# Side chains at the interface of a minibinder and a NIPSNAP protein

The target was a NIPSNAP protein, possibly a single domain of it. Its site was a mostly helical surface with adjoining loops, where charged and amide side chains lay among small hydrophobic patches.

Target sequence: MGRVVSVHEYELRPGVEPADFERALGDAERRGLFDLPGLSEHHFLRGLKGARRGGYAAVWIFESREAWEKLWGPPGAPLPPSHYPPKWQVWENEILAPMLSQDPDTIRFTSYEEVRH

Starting minibinder, 94 residues: NGENEEERRRLIEELTRRFKEDIRVLRGADLDSPEDGEIVSQYYDYYRRKRRAGGNVAALREVLRELEEWEEEVLAKQPEIRRRGLEIYLRELQ

Predicted structure:
């Protein structure tokens, strides 16, 4: 089974400096908030070109469809936020919410299943 | 009415203060511990309920009542979380 790649796109609140946001990302890393079962890689990105130029994004890479579904539920029946890992709840509500113009539940995301060839 | 508006303001202010204090304490939670993780998740359940309540006075009262009970019955009985949270707080004041 291929990996699952989720792309989350972030909009910073007015007045939040890029350096402050990036420092908060480092704090989240040091707290181990992304040490989740089945999450094999993550990458924080800043848009260079196109519609997302200057905007932040995160790429979350899960080892398999099964691992991804254990955390978030199947695509047609997602688990409610109360079932998210506590580390993810801290990430969304303590780190992201104060810094983003979006509510955590309204962050633009797309999840992709890796195409094998 | 002004009494209802004043009550709503008091409830929102009190809940805000309590959530701020509770999350400061919960910095001491061991997020790799299923038991501590559950306590953190419970905190966010109350937080989400407060957000959903908006300005609804009856809903805000219910959230406050249940949060107070949870603070006494659960959070106050976590000596390691509280000790570690205080250590983190004091370190970060530097």
């Amino acid at each position: 089974m291929g990996r699952v790649v989720s792309v989350h796109e972030y909009e910073l609140r007015p007045g939040v400096e890029p350096a402050d946001f990036e420092r908060a990302l480092g704090d989240a890393e040091r707290r181990g908030l992304f040490d989740l079962p089945g999450l094999s890689e993550h990458h924080f990105l800043r848009g260079l070109k196109g519609a997302r130029r200057g905007g932040y994004a995160a790429v979350w890479i899960f080892e398999s469809r099964e691992a991804w579904e254990k955390l978030w539920g199947p695509p047609g029946a997602p688990l409610p936020p109360s079932h998210y890992p506590p580390k993810w709840q801290v990430w969304e509500n303590e780190i992201l919410a104060p810094m983003l113009s979006q509510d955590p539940d309204t962050i633009r995301f797309t999840s992709y299943e890796e195409v094998r060839h | 009415n002004g009494e209802n508006e004043e009550e709503r303001r008091r409830l929102i202010e009190e809940l805000t203060r309590r959530f701020k204090e509770d999350i400061r304490v919960l910095r001491g939670a061991d997020l790799d511990s299923p038991e501590d993780g559950e306590i953190v998740s419970q905190y966010y359940d109350y937080y989400r309920r407060k957000r959903r309540a908006g300005g609804n006075v009856a809903a805000l009262r219910e959230v406050l009542r249940e949060l107070e009970e949870w603070e006494e019955e659960v959070l106050a009985k976590q000596p390691e979380i509280r000790r570690r949270g205080l250590e983190i707080y004091l370190r970060e004041l530097q």

All structures and changes in binding described here were computed, and none was measured experimentally.

In the starting model, binder Arg27 in helix 1 lay against target Arg31 despite their like charges. The following loop covered target Lys87 and Val90, and helix 2 ran past target Pro81, Gln89 and Asn93 to Asp103. Each mutant was made from, and compared with, the best design so far, called the reference.

## The loop and its flanking helices

The first mutant, p.Gly37Val/p.Arg51Asn, was predicted to impair binding severely. In binder helix 2, Gly37 had grazed target Pro86, and Arg51 had formed a salt bridge with target Asp103. Valine adds bulk and asparagine is short and neutral, so either could have hurt, but the mutant could not be placed reliably on the target.

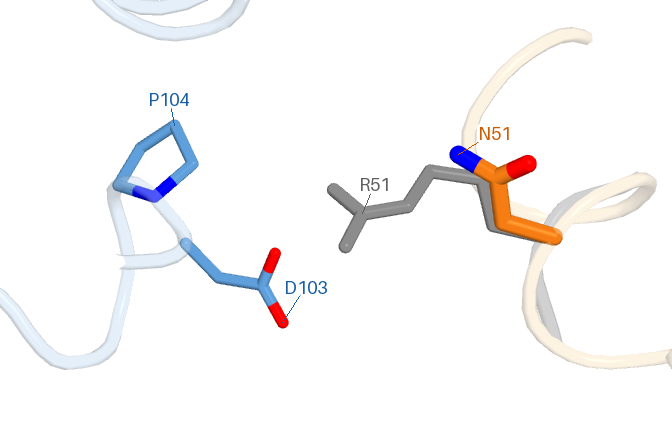
Binder change p.Arg51Asn overlaid on the reference pose, with the old side chain gray, the new one orange, and target Asp103 and Pro104 blue. Each close-up shows one of several predicted models, with close polar atoms joined by dashes; the text goes by what most predictions agree on, which may be fewer bonds.

With p.Leu31Tyr/p.Asp45Asn, the modelled interaction became much weaker. Leu31 in the binder loop had rested on target Lys87 and Val90, whereas Asp45 in helix 2 had only brushed target Ser82. An aromatic ring may have been too large for the leucine's niche, although no dependable complex emerged to show this.

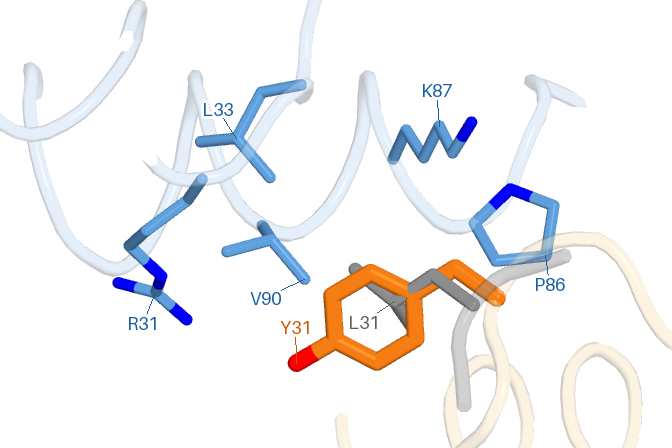
Binder change p.Leu31Tyr among target Arg31, Leu33, Pro86, Lys87 and Val90.

The mutant p.Glu7Leu/p.Leu31Pro was expected to be a far weaker binder, and its placement was uncertain. Binder Glu7 in helix 1 had made no lasting target contact, which cast suspicion on the loop. Proline there could have restricted the backbone while giving up the leucine's packing against target Lys87 and Val90.

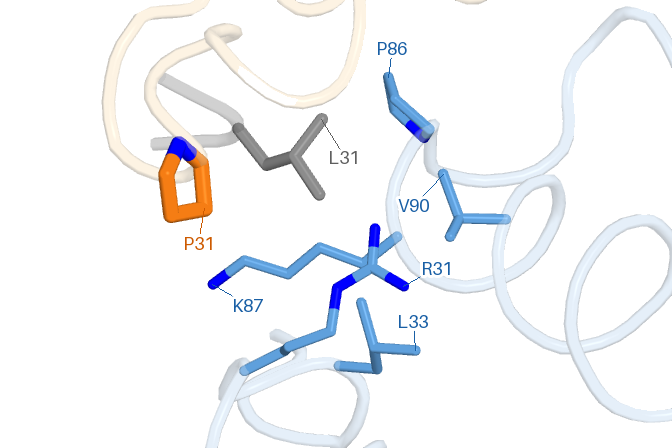
Binder change p.Leu31Pro superimposed on the reference pose, near target Pro86, Lys87 and Val90.

Predicted binding fell sharply with p.Ile23Tyr/p.Asp32Ile. Binder Ile23 in helix 1 had just reached target Glu94, and Asp32 in the loop had paired with target Lys87. Isoleucine cannot supply that salt bridge, but without a trustworthy docked model its effect could not be separated from the tyrosine's added bulk.

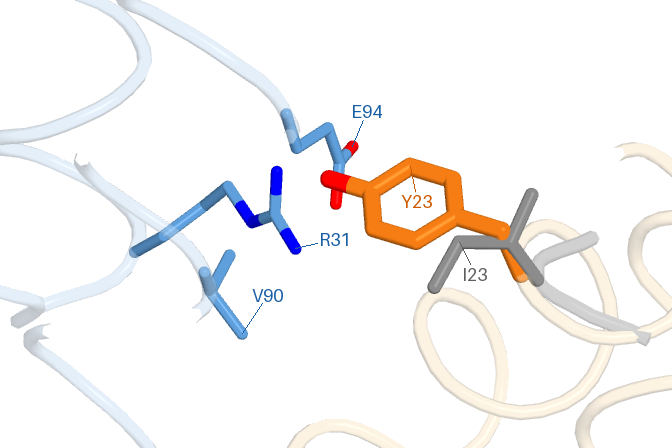
Binder change p.Ile23Tyr laid over the reference pose, beside target Arg31, Val90 and Glu94.

Next, p.Asp32Pro/p.Tyr44Asn greatly weakened the modelled interaction, leaving no well-defined arrangement of the chains. The binder again lost the charge facing target Lys87. It also lost the helix 2 ring that had lain across target Gln89, Val90 and Asn93, a surface that asparagine was probably too short to span.

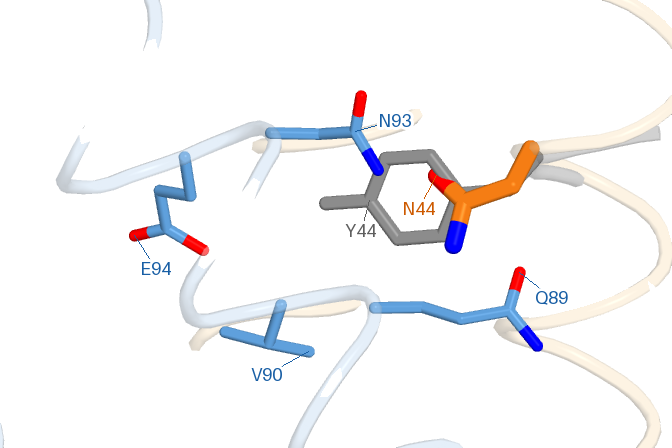
Binder change p.Tyr44Asn overlaid on the reference pose, with target Gln89, Val90, Asn93 and Glu94.

The helix 1 pair p.Ile23Arg/p.Arg27Tyr was predicted to impair binding. Binder Arg23 packed against target Glu94, which isoleucine had hardly reached, and Tyr27 settled on that same glutamate in place of the old contact with target Arg31. The packing of binder Arg27 may have been worth more than its charge repulsion cost, or the new side chains may have competed for room.

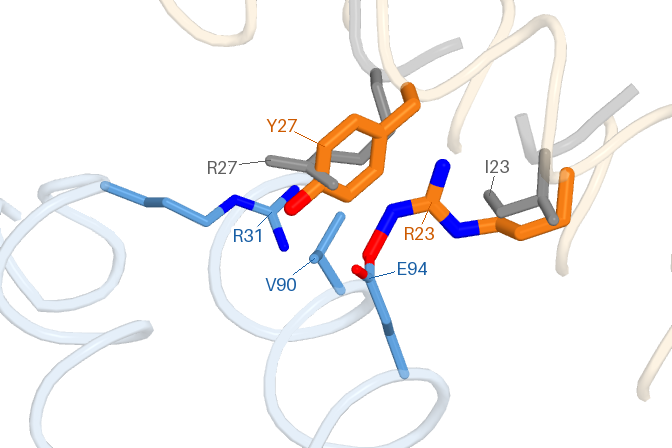
Binder changes p.Ile23Arg/p.Arg27Tyr with target Arg31, Val90 and Glu94.

A much weaker binder was expected from p.Asp32Trp/p.Arg48Thr. Besides the loop's salt bridge to target Lys87, it gave up the helix 2 arginine that had leaned on target Pro81 and hydrogen-bonded to Gln89. Threonine probably lacked the reach to do either, though the predicted complex was too uncertain to inspect.

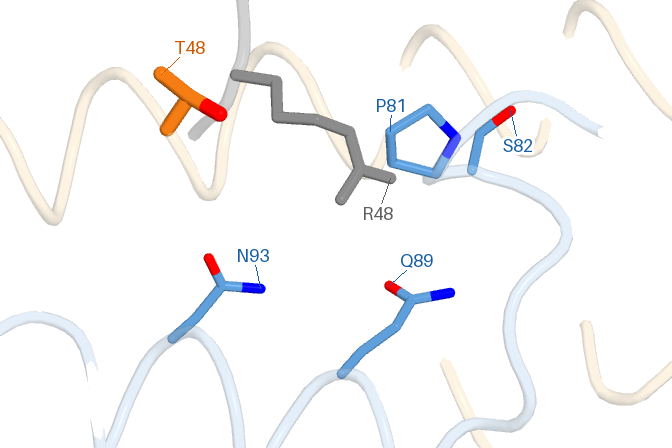
Binder change p.Arg48Thr with target Pro81, Ser82, Gln89 and Asn93.

## The helices and the surface around target Asn93 and Glu94

With p.Ile23Arg/p.Tyr44Gln, the modelled interaction became stronger. Binder Arg23 again lay against target Glu94. Gln44 kept the tyrosine's packing on target Gln89 and Asn93, lost that on Val90, and added hydrogen bonds to Asn93 and Glu94. Target Asn93 also gained packing from binder Tyr47 and a hydrogen bond from binder Arg51.

An amide that both donates and accepts hydrogen bonds plausibly suited this polar patch better than a ring, although the gain belonged to the pair. Both changes were carried into the new reference.

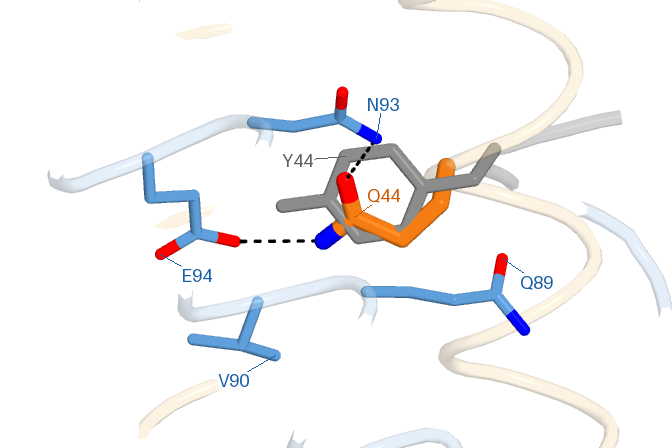
Binder change p.Tyr44Gln facing target Gln89, Val90, Asn93 and Glu94.

The mutant p.Arg24Ile/p.Glu69Arg was predicted to improve binding and became the reference in turn. Neither binder position, 24 in helix 1 or 69 in helix 3, touched the target consistently before or after. The contacts therefore did not explain the gain; an effect on the binder's own fold or charge distribution was possible.

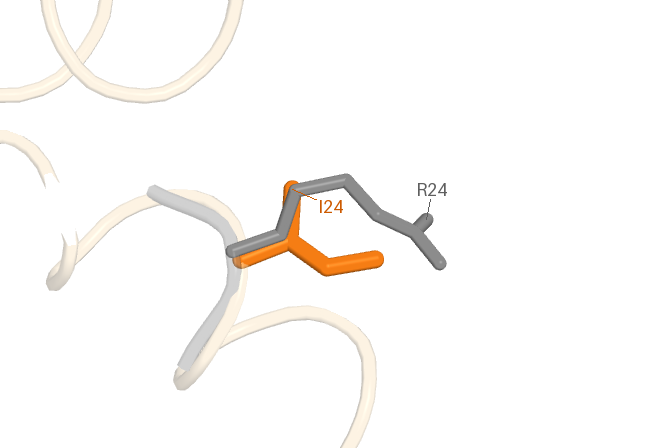
Binder change p.Arg24Ile, with no target residue near enough to be drawn.

Introducing p.Arg23Lys/p.Arg51Ala weakened the modelled interaction. In the reference, binder Arg23 now formed a salt bridge with target Glu94, and lysine preserved only the packing. Alanine gave up binder Arg51's hydrogen bond to target Asn93 and its salt bridges to Asp103 and Asp105. Arginine's reach and broad charged tip may have mattered at either position.

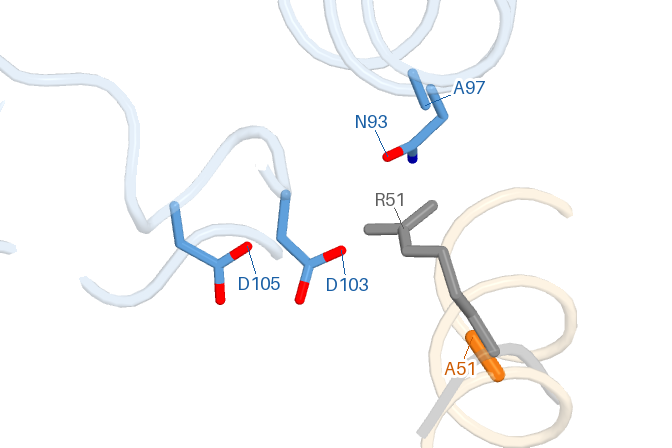
Binder change p.Arg51Ala with target Asn93, Ala97, Asp103 and Asp105.

On its own, p.Gln44Lys was predicted to impair binding greatly, and no reliable docking remained. Binder Gln44 had packed against target Gln89 and Asn93 while hydrogen-bonding to Asn93 and Glu94. Lysine might seem a natural partner for that glutamate, but its side chain cannot accept a hydrogen bond, and partly burying its charge may have been costly.

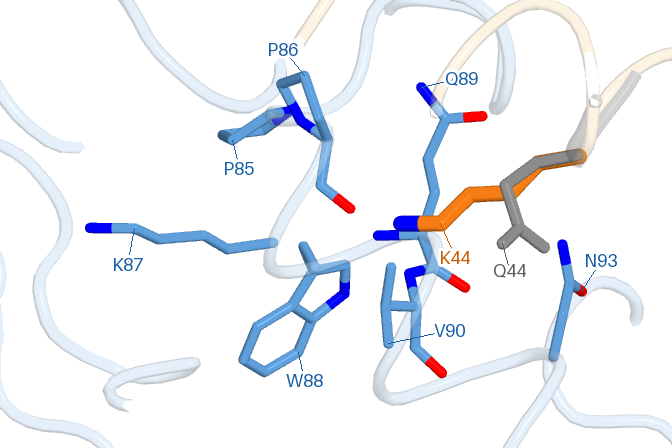
Binder change p.Gln44Lys superimposed on the reference pose, near target Pro86, Lys87, Trp88, Gln89, Val90 and Asn93.

## The arginines of helix 2

The mutant p.Arg48His/p.Arg52Gly was expected to be a much weaker binder. Neither new residue held on to the target, so binder Arg48's contacts with target Pro81 and Gln89 disappeared, as did binder Arg52's salt bridge to target Asp105. Binder Ser41 also lost its hydrogen bond to the backbone of target Ser82, and binder Arg51 its bridge to target Asp103. This suggested a loosening along helix 2, perhaps aggravated by glycine's low helix propensity.

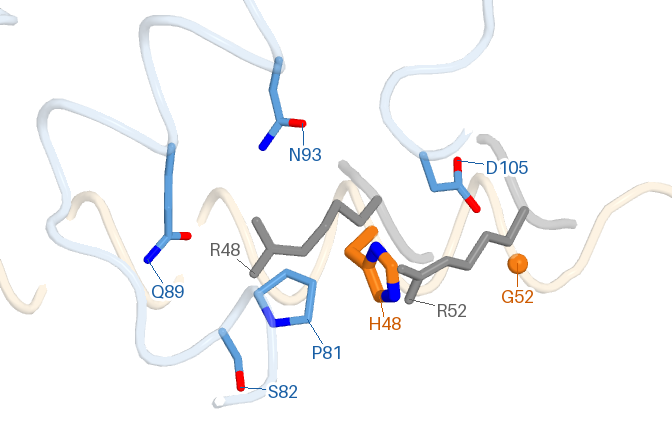
Binder changes p.Arg48His/p.Arg52Gly with target Pro81, Ser82, Gln89, Asn93 and Asp105.

For p.Arg48Phe/p.Arg51His, the modelled interaction was also far weaker. Neither ring took over the arginines' contacts, with target Pro81 and Gln89 from position 48 or with Asn93, Asp103 and Asp105 from position 51. Binder Ser41 again let go of target Ser82. Rigid, largely neutral rings seemed poor substitutes for long, charged hydrogen-bond donors.

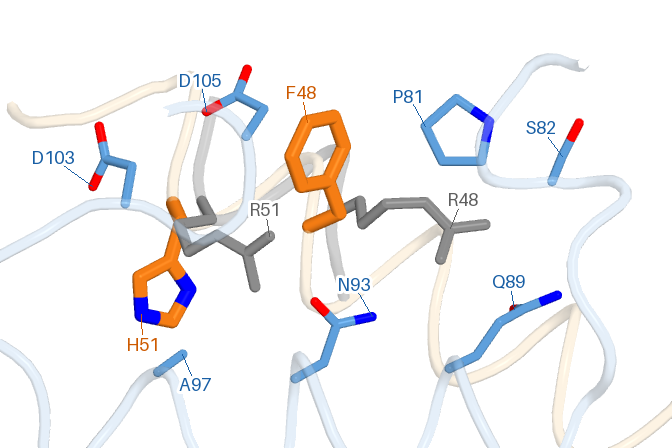
Binder changes p.Arg48Phe/p.Arg51His with target Pro81, Gln89, Asn93, Asp103 and Asp105.

## Along the target helix from Pro86 to Glu94

Back in the loop, p.Leu31Asp/p.Asp32Gln was predicted to impair binding severely, with no convincing placement of the binder. Leu31 had packed against target Lys87 while Asp32 paired with its charge. Moving the acid along by a residue apparently could not replace that combination of hydrophobic and ionic contact.

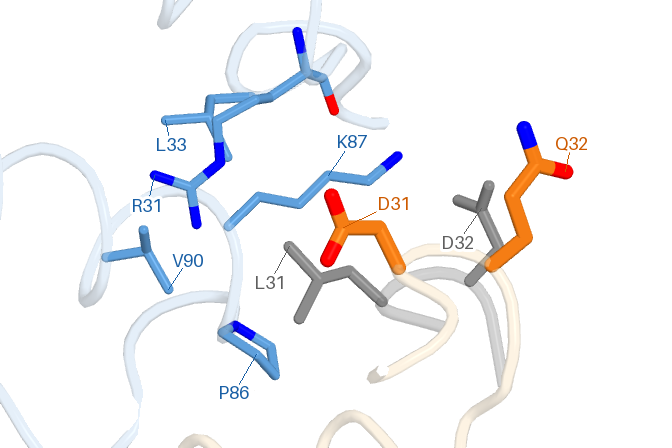
Binder changes p.Leu31Asp/p.Asp32Gln overlaid on the reference pose, near target Arg31, Leu33, Pro86, Lys87 and Val90.

The single change p.Tyr43His strengthened the modelled interaction and was kept in the reference. Binder Tyr43 in helix 2 had only skimmed target Glu94, and histidine made no persistent target contact. Neighbouring Gln44 even lost its packing on target Asn93, though the hydrogen bond survived. The gain could be assigned to this change, but the contacts did not account for it.

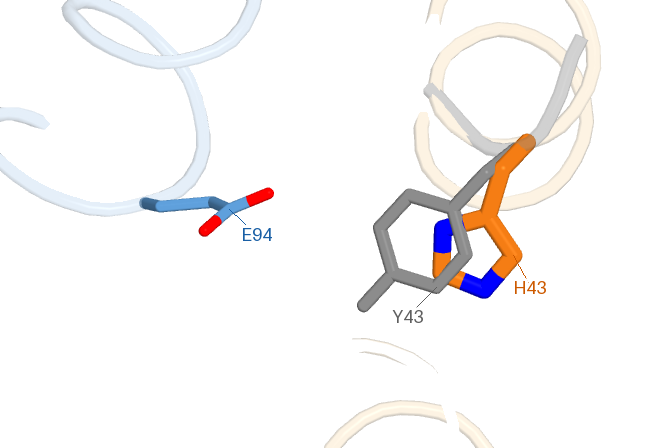
Binder change p.Tyr43His beside target Glu94.

Restoring both starting tyrosines with p.His43Tyr/p.Gln44Tyr was expected to give a far weaker binder. Binder position 43 made no steady contact either way. Tyr44 covered target Gln89, Val90 and Asn93, and binder Leu31 regained its packing on Val90, but the glutamine's hydrogen bonds to target Asn93 and Glu94 were gone. The loss exceeded the earlier gain from histidine alone, suggesting that those bonds were worth more than the extra packing.

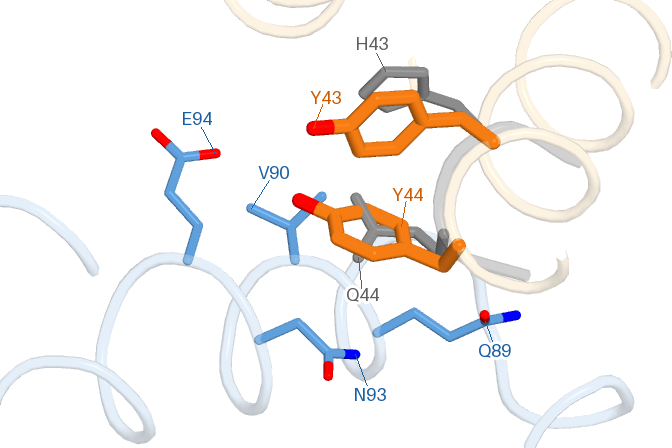
Binder changes p.His43Tyr/p.Gln44Tyr with target Gln89, Val90, Asn93 and Glu94.

With p.Gly37Ala, predicted binding became weaker. The added methyl group on binder helix 2 pressed against target Pro86, which glycine had scarcely touched. A new contact need not be a favorable one: glycine may have allowed a closer approach, a reading also consistent with the earlier mutant that carried valine here.

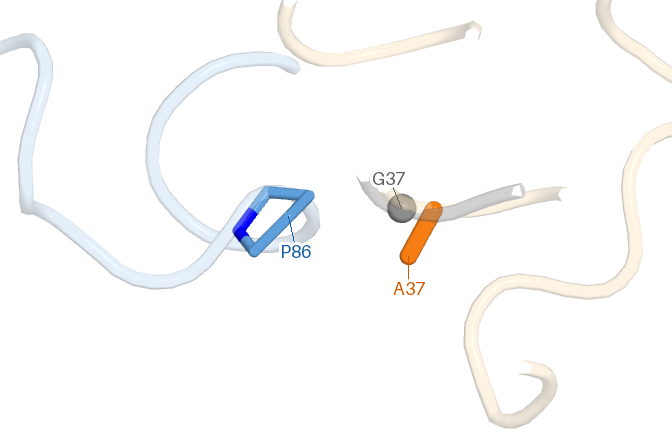
Binder change p.Gly37Ala beside target Pro86.

## The interface as a whole

The best design carried p.Ile23Arg/p.Arg24Ile/p.Tyr43His/p.Tyr44Gln/p.Glu69Arg. It was expected to be a much stronger binder than the starting design, and its interface was modelled with confidence.

Final sequence: NGENEEERRRLIEELTRRFKEDRIVLRGADLDSPEDGEIVSQHQDYYRRKRRAGGNVAALREVLRELERWEEEVLAKQPEIRRRGLEIYLRELQ

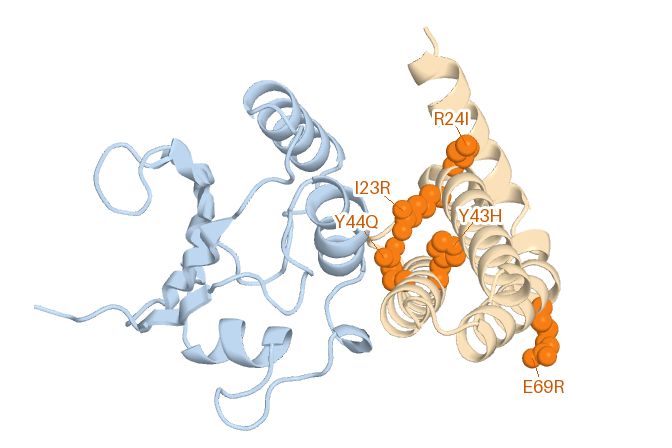
The final complex, with the target pale blue, the binder pale orange, and side chains that differ from the start as orange spheres.

The predictions favored a binder whose helix 2 presented polar side chains of the appropriate reach. The clearest case was binder Gln44, hydrogen-bonded to target Asn93 and Glu94; lysine there fared much worse, as did pairs containing asparagine or restoring tyrosine. Around it, binder Ser41 bonded to target Ser82 and Gln89, and binder Tyr47 rested on target Asn93. Arginine was favored at binder position 48 against target Pro81, Ser82 and Gln89, at 51 and perhaps 52 toward target Asp103 and Asp105, and at 23 against target Glu94, although that evidence came from paired changes.

With the same caveat, the models favored keeping binder Arg27 against target Arg31, and an aliphatic Leu31 and acidic Asp32 around target Lys87. They also preferred binder His43 and the Ile24 and Arg69 pair, for reasons the contacts left open. They argued against adding a side chain at binder Gly37, disrupting the loop's leucine and aspartate, or trading the helix 2 arginines for short or aromatic residues.